# Binder Workshop: An Antibody Fv Against a RelE/ParE Family Toxin

The target is a type II toxin-antitoxin system RelE/ParE family toxin from Gammaproteobacteria.

Target sequence: MKPLAWRQAARRDVADAAVCYVDNADLRTGERFLDAVETALSYLGRHPAAGSPRYSVPLQIDGLRYWPLKGFPYLIFYVERDAHLDVWRVLHAQRDIPAWMG

Starting design, heavy and light chains, each numbered sequentially: VH: QVQLVQSGAEVKKPGASVKVSCKASGYTSKVNIIHWVRQAPGQGLEWMGYILVSLGMEEYNQKFKDRVTMTRDTSTSTVYMELSSLRSEDTAVYYCARLGRSPPEADYWGQGTLVTVSS VL: DVVMTQSPLSLPVTLGQPASISCRSSQSVLHSNGNTYLHWFQQRPGQSPRRLIYKVSNRDSGVPDRFSGSGSGTDFTLKISRVEAEDVGVYYCSQQLTVPVTFGGGTKVEIK

Computed backbone of the complex, before any changes:
Amino acid sequence: MKPLAWRQAARRDVADAAVCYVDNADLRTGERFLDAVETALSYLGRHPAAGSPRYSVPLQIDGLRYWPLKGFPYLIFYVERDAHLDVWRVLHAQRDIPAWMG
Amino acid sequence: QVQLVQSGAEVKKPGASVKVSCKASGYTSKVNIIHWVRQAPGQGLEWMGYILVSLGMEEYNQKFKDRVTMTRDTSTSTVYMELSSLRSEDTAVYYCARLGRSPPEADYWGQGTLVTVSS
Amino acid sequence: DVVMTQSPLSLPVTLGQPASISCRSSQSVLHSNGNTYLHWFQQRPGQSPRRLIYKVSNRDSGVPDRFSGSGSGTDFTLKISRVEAEDVGVYYCSQQLTVPVTFGGGTKVEIK
């Protein structure tokens, strides 16, 4: 099981999304979002190849995969490294992914 | 009802480290972002960083990146801020606070912890 | 970093008179979700800060209605319609859109 390394942007993405759900929906929804993130990352730590490589070639980022967050319209973007899982972004699926990955 | 209770005042010599605790009581939310803000005597507020408690994720002000570490102990509802390589200009009151962007709840500040750095 | 600039730095006021504090951010603090993350804090002598106004104009629970916030873009104002003795302290604006979170330099409100 590989440990996770969070990029600064990914940390901000998660915190921002959780606060947005509290702000625009309710506290329980924000809590469910964080639970979904934790569950997804635990799974990816055991199964790093599970994510889709769909954006790797268009964005020219070798090894980039994404994993859809269960119950929320967010995607976890990550790259498997030798010693860890490199978490790049956690983005809303309706965002312009190329623009937000820069 | 919600309270953030900080550890007591500390006197340190230059080059030492200090670890300030902040214990939360009266709430159980997993959406819990604890910020650390310091205030030097007679000065304004300076943000040091935050920790998202449920996931143990932190982000620091670049000014302190190499000297500050924020950690948590979810079993005791406590977060910690450790500042190393102390200098005299680190003399300040250090506050923990819940300062989220989404504030239907009132913000909550700890009582502050005075850290004095003197030779 | 987003620089928050307050004026005045010191504001002596006669009881019952209005007070107005200006805050300018070096860039927009509007989030794509439509919220502007500009907040106002009060720190009474010897106390921890407390938030008075969140997202430009919303009063926190228990904040008297003599406090009001306004503004848009990069220019924001905190007003106290009639200053009371309990309003003595230092007032800070803060942006919480981007890291690092930043505060204005503070405005000390005193009774003259």
């Amino acid at each position: 099981m590989k440990p996770l390394a969070w990029r600064q942007a990914a940390r901000r993405d998660v915190a921002d999304a959780a606060v947005c759900y509290v702000d625009n929906a309710d506290l329980r929804t924000g809590e469910r979002f964080l639970d979904a993130v934790e569950t997804a990352l635990s799974y990816l730590g055991r199964h790093p190849a599970a994510g889709s490589p769909r954006y790797s070639v268009p964005l020219q980022i070798d090894g980039l995969r994404y994993w859809p967050l269960k119950g929320f319209p967010y995607l976890i973007f990550y790259v498997e490294r030798d010693a860890h899982l490199d978490v790049w972004r956690v983005l809303h699926a309706q965002r312009d992914i190329p623009a937000w990955m820069g | 009802q919600v309270q953030l209770v900080q550890s007591g005042a500390e006197v340190k010599k230059p080059g030492a480290s200090v670890k300030v605790s902040c214990k939360a009581s009266g709430y159980t939310s997993k959406v819990n972002i604890i910020h650390w803000v310091r205030q030097a005597p007679g000065q304004g507020l300076e943000w040091m960083g935050y920790i998202l408690v449920s996931l143990g994720m932190e982000e620091y002000n670049q000014k302190f990146k190499d000297r500050v570490t924020m950690t948590r102990d979810t079993s005791t509802s406590t977060v910690y801020m450790e500042l190393s390589s102390l200098r005299s200009e680190d003399t300040a009151v250090y506050y923990c606070a819940r300062l989220g962007r989404s504030p239907p709840e009132a913000d909550y500040w700890g009582q502050g912890t005075l850290v004095t750095v003197s030779s | 970093d987003v620089v928050m600039t307050q004026s005045p730095l010191s504001l002596p006021v006669t009881l019952g008179q209005p007070a107005s504090i200006s805050c300018r951010s070096s860039q927009s603090v509007l989030h794509s979700n439509g919220n502007t993350y500009l907040h106002w804090f009060q720190q009474r002598p010897g106390q921890s800060p407390r938030r008075l106004i969140y997202k430009v104009s919303n009063r926190d629970s228990g904040v008297p209605d003599r406090f009001s916030g306004s503004g848009s873009g990069t220019d924001f104002t905190l007003k106290i319609s009639r200053v009371e003795a309990e309003d003595v302290g230092v007032y800070y604006c803060s942006q919480q859109l981007t890291v690092p979170v930043t505060f204005g330099g503070g405005t000390k409100v005193e009774i003259k």

Every structure and every change in binding described here comes from a structure prediction model's own scoring; nothing was measured in a lab.

## Heavy-chain Glu59 to aspartate

Would the candidate with aspartate in place of heavy-chain Glu59 bind the target less well than the starting design, the first incumbent?

Prediction: No, it would bind better, and it becomes the incumbent. Glu59, in CDR-H2, lies against the target's Gln8 and Arg12 and forms a salt bridge with Arg12. Asp59 keeps all of that and adds a hydrogen bond to Gln8, while heavy-chain Ser29 loses one to Glu31. The shorter acid probably suits this polar spot better.

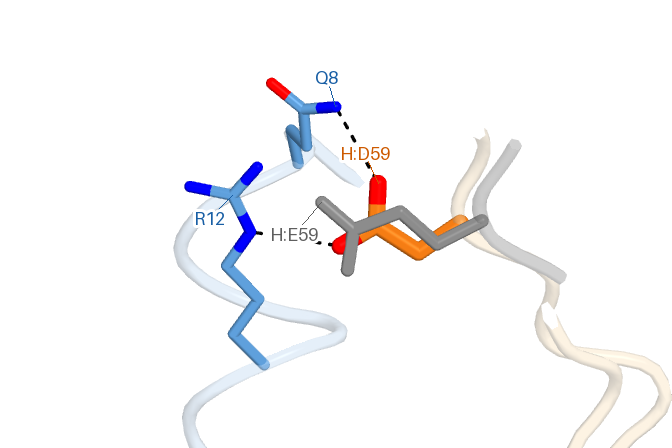
Aspartate in place of heavy-chain Glu59, near the target's Gln8 and Arg12; the old side chain is gray, the new one orange and target residues blue. Throughout, dashed lines are the polar contacts of just the one model drawn; the discussion ignores those that don't recur across predictions.

## Heavy-chain Leu55 to tryptophan

Which better describes the candidate with tryptophan in place of heavy-chain Leu55: a stronger binder than the incumbent, or a weaker one?

Prediction: Neither; it binds about equally well, and the incumbent stays. Leu55, in CDR-H2, touches only the target's Glu38. Trp55 reaches Trp6, Val14, Leu34, Val37 and Glu38, with a hydrogen bond to Glu38. Light-chain Tyr37 loses its packing against Asp23, which may offset part of the gain.

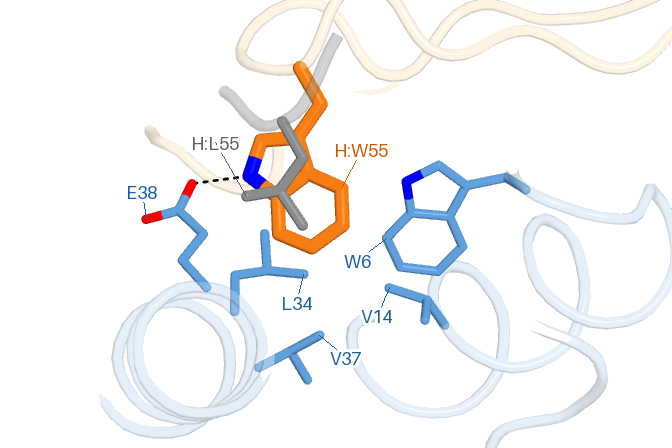
Tryptophan in place of heavy-chain Leu55, with the target's Trp6, Val14, Leu34, Val37 and Glu38.

## Light-chain Ser32 to isoleucine

Does isoleucine in place of light-chain Ser32 leave predicted binding unchanged?

Prediction: Yes, essentially unchanged, so the incumbent stays. Ser32, in CDR-L1, only grazes the target's Arg95, and Ile32 does the same. A greasy side chain has little to offer a charged arginine, which fits the flat result.

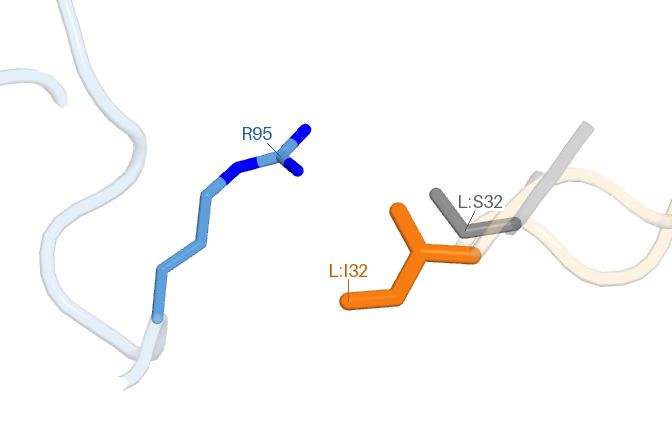
Isoleucine in place of light-chain Ser32, near the target's Arg95.

## Light-chain Ser32 to tyrosine

Identify the impact of tyrosine in place of light-chain Ser32 on predicted binding strength.

Prediction: Binding strength is essentially unaffected, and the incumbent stays. Unlike the serine, Tyr32 rests against the target's Arg95 and hydrogen-bonds to it. Even these added contacts bring no clear gain, so this edge of the interface probably contributes little.

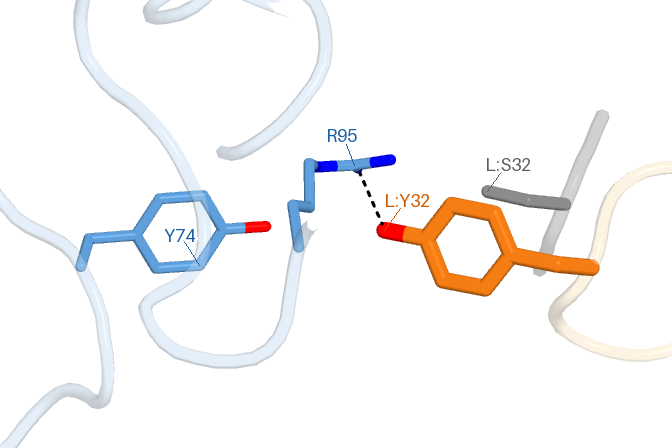
Tyrosine in place of light-chain Ser32, with the target's Tyr74 and Arg95.

## Heavy-chain Asp59 to asparagine

Is predicted binding diminished in the candidate with asparagine in place of heavy-chain Asp59?

Prediction: No, it is about the same, and the incumbent stays. Asn59 still lies against the target's Arg12, but the salt bridge to Arg12 and the contacts with Gln8 are gone. Asparagine is nearly the same size as aspartate and still polar, which may be why the loss of charge is tolerated.

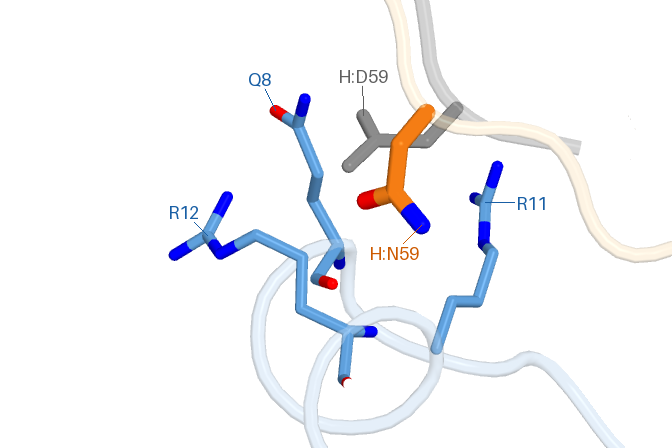
Asparagine in place of heavy-chain Asp59, with the target's Gln8, Arg11 and Arg12.

## Heavy-chain Leu55 to glycine

If we introduced glycine in place of heavy-chain Leu55, should we expect the binder to improve?

Prediction: No, expect a steep decline; the incumbent stays. Leu55 rests on the target's Glu38. With Gly55 the model finds no binding arrangement it trusts, so there are no new contacts to read. Glycine offers no side chain and makes a loop more flexible, and either could contribute.

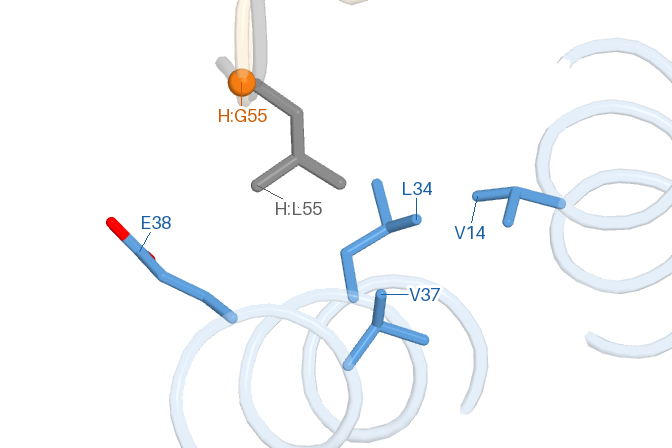
Glycine in place of heavy-chain Leu55, laid onto the earlier design's pose, with the target's Val14, Leu34, Val37 and Glu38.

## Heavy-chain Val31 to methionine

Would the candidate with methionine in place of heavy-chain Val31 be predicted to bind less well than the incumbent?

Prediction: No, about as well, and the incumbent stays. Val31, in CDR-H1, nestles against the target's Val22, Gly30, Glu31 and Leu34. Met31 gives up Glu31 but adds Ala18, Val19 and Leu27, and heavy-chain Ser29 gains a hydrogen bond to Glu31. Both side chains are hydrophobic, so one plausibly substitutes for the other.

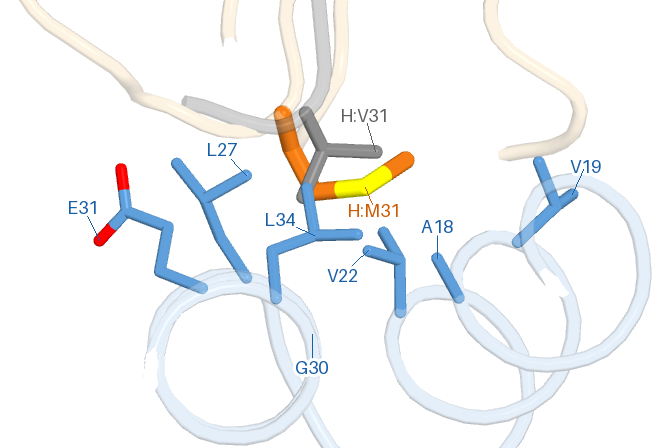
Methionine in place of heavy-chain Val31, among target residues including Ala18, Val19, Val22, Leu27 and Leu34.

## Heavy-chain Arg101 to phenylalanine

Which better describes the candidate with phenylalanine in place of heavy-chain Arg101: a stronger binder than the incumbent, or a weaker one?

Prediction: Neither; the two are about equal, and the incumbent stays. Arg101, in CDR-H3, lies against the target's Val19 and Asp23. Phe101 keeps Val19 and swaps Asp23 for Val22, while light-chain Tyr37 loses its packing on Asp23. A hydrophobic contact seems to make up for a charged one.

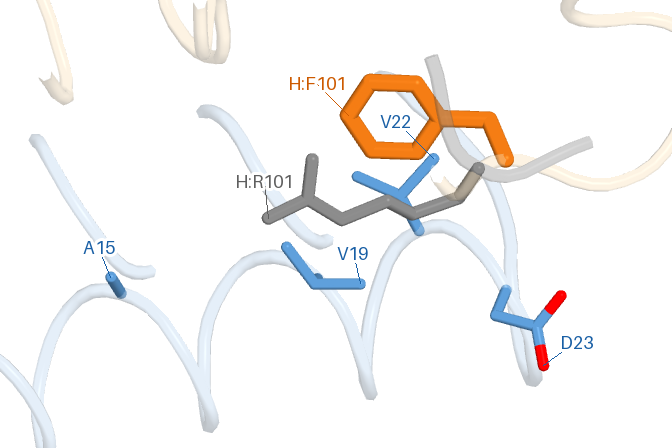
Phenylalanine in place of heavy-chain Arg101, with the target's Ala15, Val19, Val22 and Asp23.

## Heavy-chain Ser102 to aspartate

Does aspartate in place of heavy-chain Ser102 leave predicted binding unchanged?

Prediction: No, binding goes down, and the incumbent stays. Ser102, in CDR-H3, hydrogen-bonds to the target's Asp23. Asp102 holds no lasting contact with the target, though heavy-chain Val31 gains one with Leu27. Putting a negative charge near the negative Asp23 probably causes repulsion.

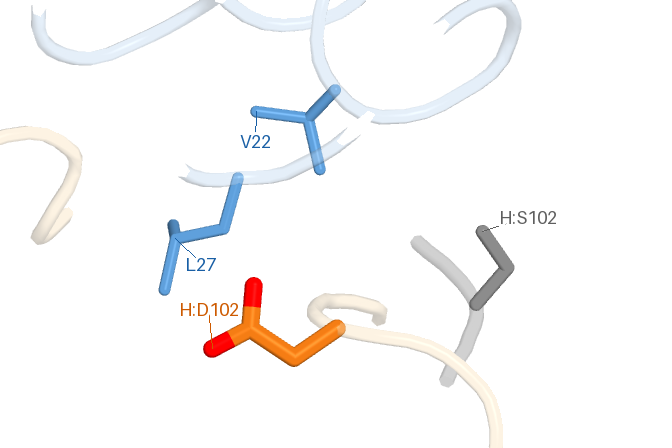
Aspartate in place of heavy-chain Ser102, with the old binder laid onto the new pose and the target's Val22 and Leu27 drawn.

## Heavy-chain Asp59 to glutamine

Identify the impact of glutamine in place of heavy-chain Asp59 on predicted binding strength.

Prediction: Binding strength falls sharply, and the incumbent stays. Asp59's links to the target's Gln8 and Arg12 have no counterpart to compare, because the model settles on no reliable pose. Glutamine is both longer than aspartate and uncharged; the combination may hurt, since uncharged but short asparagine held level here.

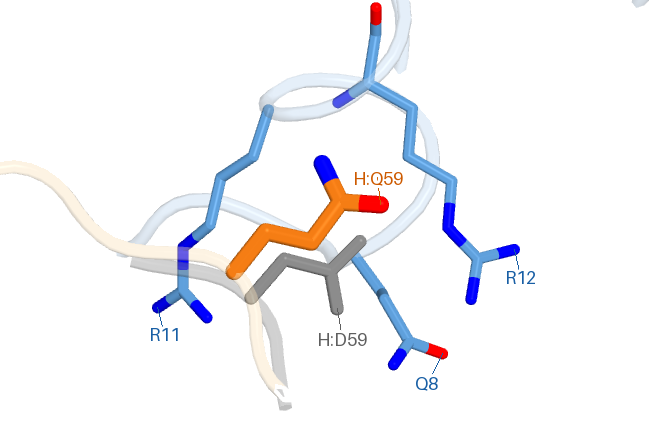
Glutamine in place of heavy-chain Asp59, laid onto the earlier design's pose, with the target's Gln8, Arg11 and Arg12.

## Heavy-chain Asp59 to glycine

Is predicted binding diminished in the candidate with glycine in place of heavy-chain Asp59?

Prediction: Yes, severely, and the incumbent stays. Once more the model gives no trustworthy pose. Glycine has no side chain with which to replace Asp59's hydrogen bond to the target's Gln8 or its salt bridge to Arg12, a likely part of the problem.

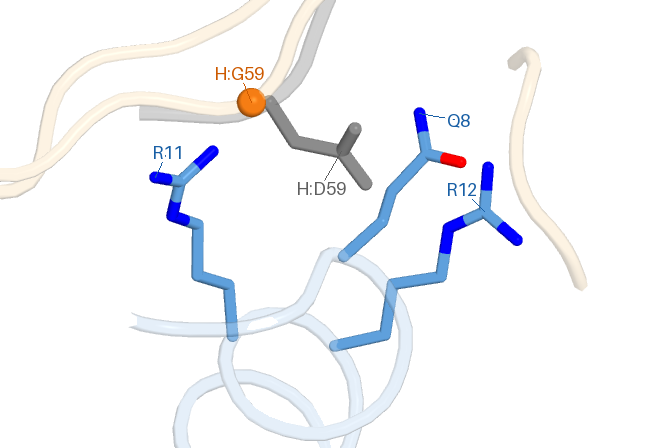
Glycine in place of heavy-chain Asp59, laid onto the earlier design's pose, with the target's Gln8, Arg11 and Arg12.

## Heavy-chain Met57 to phenylalanine

If we introduced phenylalanine in place of heavy-chain Met57, should we expect the binder to improve?

Prediction: Yes, improvement expected, and this candidate, carrying Asp59 and Phe57, becomes the incumbent. Met57, in CDR-H2, lies against the target's Trp6 and Val14. Phe57 keeps both and adds Arg11, while heavy-chain Leu52 gains contact with Ala15. An aromatic ring probably suits a site containing a tryptophan.

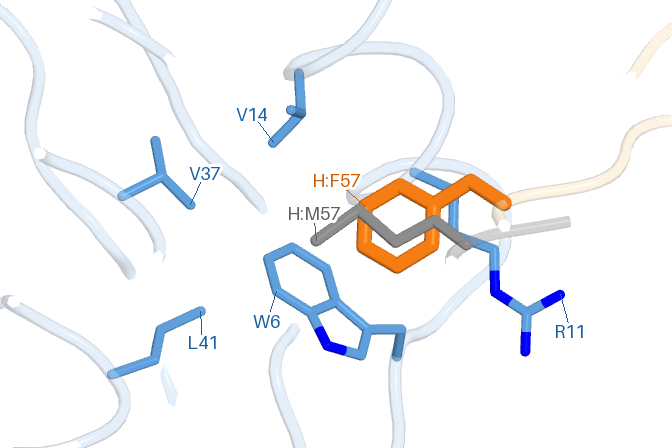
Phenylalanine in place of heavy-chain Met57, with the target's Trp6, Arg11, Val14, Val37 and Leu41.

## Heavy-chain Glu105 to valine

Would the candidate with valine in place of heavy-chain Glu105 be predicted to bind less well than the incumbent?

Prediction: No, about as well, and the incumbent stays. Glu105, in CDR-H3, rests on the target's Leu27; Val105 makes only slight contact with Val22. Glu105's charge has no partner on the target here, which may be why losing it costs little.

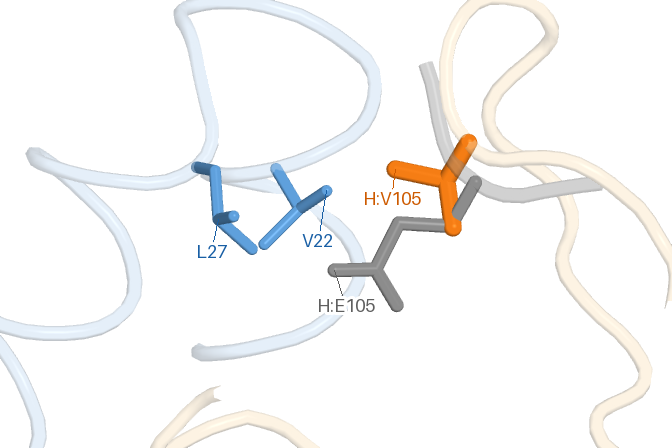
Valine in place of heavy-chain Glu105, with the target's Val22 and Leu27.

## Heavy-chain Leu55 to lysine

Which better describes the candidate with lysine in place of heavy-chain Leu55: a stronger binder than the incumbent, or a weaker one?

Prediction: Neither; binding is about equal, and the incumbent stays. Leu55 rests on the target's Glu38, whereas Lys55 makes only fleeting contact with Leu34 and Glu38. The contacts do not explain why so little is lost, though a positive charge near Glu38 may help.

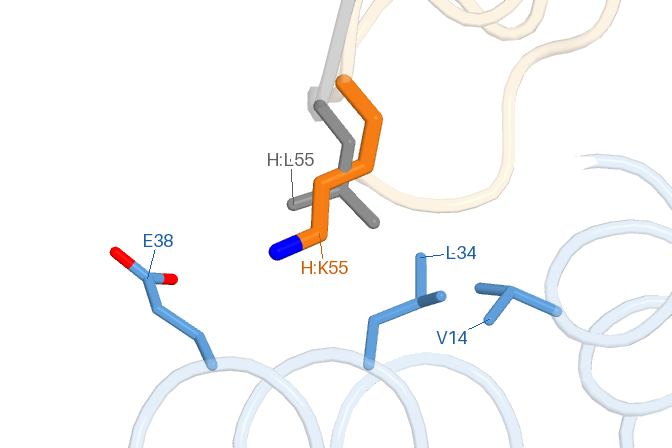
Lysine in place of heavy-chain Leu55, with the target's Val14, Leu34 and Glu38.

## Heavy-chain Lys30 to isoleucine

Does isoleucine in place of heavy-chain Lys30 leave predicted binding unchanged?

Prediction: No, binding goes down, and the incumbent stays. Lys30, in CDR-H1, forms a salt bridge with the target's Asp35, lies against Glu31 and hydrogen-bonds to Glu31 through its backbone. Ile30 keeps only the packing on Glu31, and light-chain Asn35 loses a hydrogen bond to Asn24. An uncharged side chain cannot replace the salt bridge, a likely cost.

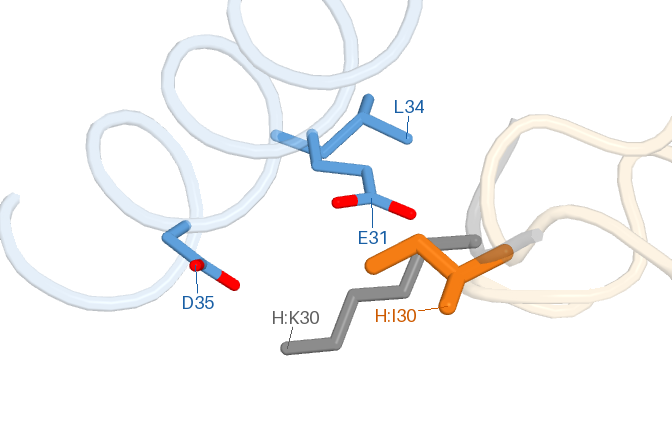
Isoleucine in place of heavy-chain Lys30, with the target's Glu31, Leu34 and Asp35.

## Heavy-chain Leu55 to tryptophan, now beside Phe57

Identify the impact of tryptophan in place of heavy-chain Leu55 on predicted binding strength, now that the incumbent carries Phe57.

Prediction: Binding strength increases, and this candidate, with Asp59, Phe57 and Trp55, becomes the incumbent. Leu55 touches the target's Glu38; Trp55 instead covers Trp6, Val14, Leu34 and Val37, while heavy-chain Leu52 loses Ala15. The large aromatic surface suits these hydrophobic residues. The same mutation made no clear difference beside Met57, so Phe57 may help, but the contacts do not settle why.

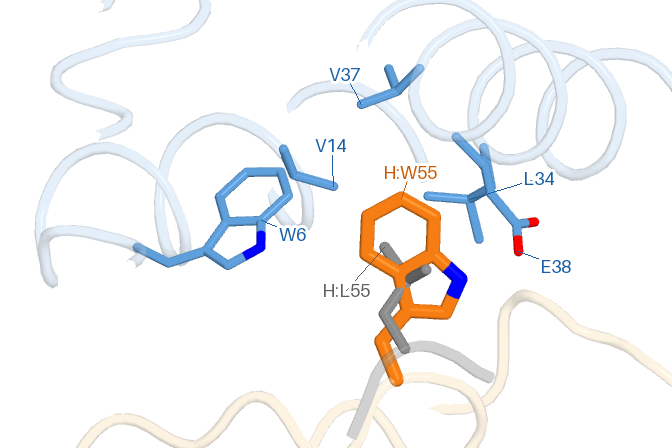
Tryptophan in place of heavy-chain Leu55 in the Phe57 background, with the target's Trp6, Val14, Leu34, Val37 and Glu38.

## Heavy-chain Tyr27 to phenylalanine

Is predicted binding diminished in the candidate with phenylalanine in place of heavy-chain Tyr27?

Prediction: Yes, diminished, and the incumbent stays. Neither Tyr27 nor Phe27, in CDR-H1, holds a lasting contact with the target, so any effect is indirect. Elsewhere, heavy-chain Arg101 loses its salt bridge to Asp16, Ser102 its hydrogen bond to Asp23, and Val31 its contact with Ala18. Tyr50 gains a hydrogen bond to Asp16, and Leu52 gains Ala15 and Leu34. Why removing one hydroxyl would cause this is unclear.

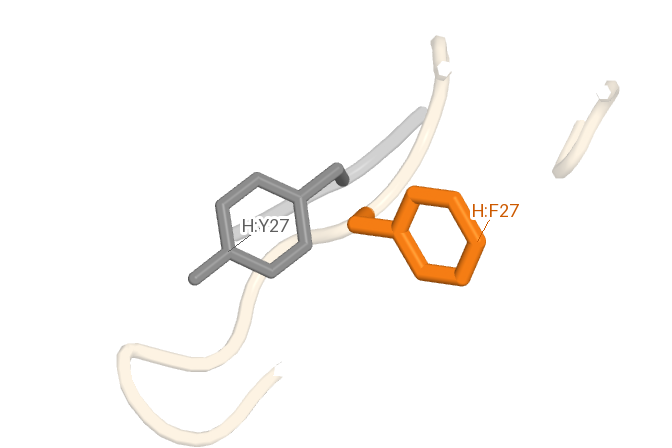
Phenylalanine in place of heavy-chain Tyr27, where no target residue is close enough to be drawn.

## Heavy-chain Pro104 to valine

If we introduced valine in place of heavy-chain Pro104, should we expect the binder to improve?

Prediction: No, expect no meaningful change; the incumbent stays. Pro104, in CDR-H3, has no lasting contact with the target, and Val104 merely brushes Val22. Heavy-chain Ser102 loses its hydrogen bond to Asp23. So slight a new contact gives little reason to expect a gain.

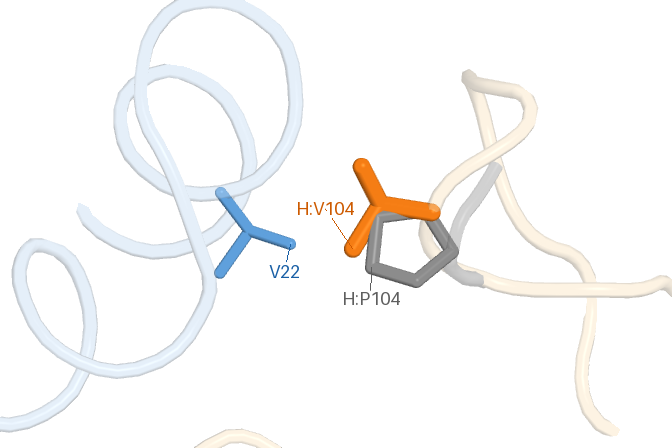
Valine in place of heavy-chain Pro104, near the target's Val22.

## The final design

The overall best carries three heavy-chain mutations, Asp59, Phe57 and Trp55, and is predicted to bind far better than the starting design.

Final design: VH: QVQLVQSGAEVKKPGASVKVSCKASGYTSKVNIIHWVRQAPGQGLEWMGYILVSWGFEDYNQKFKDRVTMTRDTSTSTVYMELSSLRSEDTAVYYCARLGRSPPEADYWGQGTLVTVSS VL: DVVMTQSPLSLPVTLGQPASISCRSSQSVLHSNGNTYLHWFQQRPGQSPRRLIYKVSNRDSGVPDRFSGSGSGTDFTLKISRVEAEDVGVYYCSQQLTVPVTFGGGTKVEIK

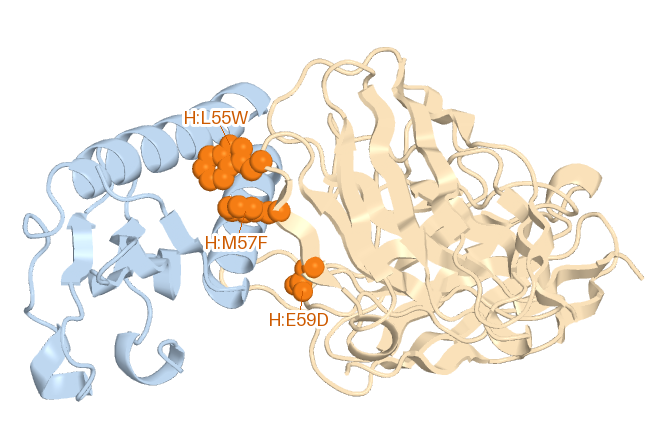
The whole final complex, with the target pale blue, the binder pale orange and the side chains that differ from the start as orange spheres.

## What this target wants from a binder

The predictions favor a heavy-chain CDR-H2 that pairs aromatic side chains with a short acid. At position 57, phenylalanine beats methionine against the target's Trp6, Arg11 and Val14. At position 55, tryptophan helps once Phe57 is present, covering Trp6, Val14, Leu34 and Val37; lysine is tolerated, and glycine should be avoided. At position 59, facing Gln8 and Arg12, aspartate is preferred to glutamate, asparagine comes close, and glutamine and glycine are strongly disfavored.

In CDR-H1, the predictions favor keeping Lys30, whose positive charge meets Asp35, and a hydrophobic residue at 31, where valine and methionine do equally well. Tyr27 is also best kept, for reasons the contacts leave open. In CDR-H3, a small, uncharged serine at 102 is favored near Asp23, and an added negative charge there is best avoided. Positions 101, 104 and 105 tolerate the single changes tried, as does light-chain position 32 near Arg95, so they look like poor places to seek large gains.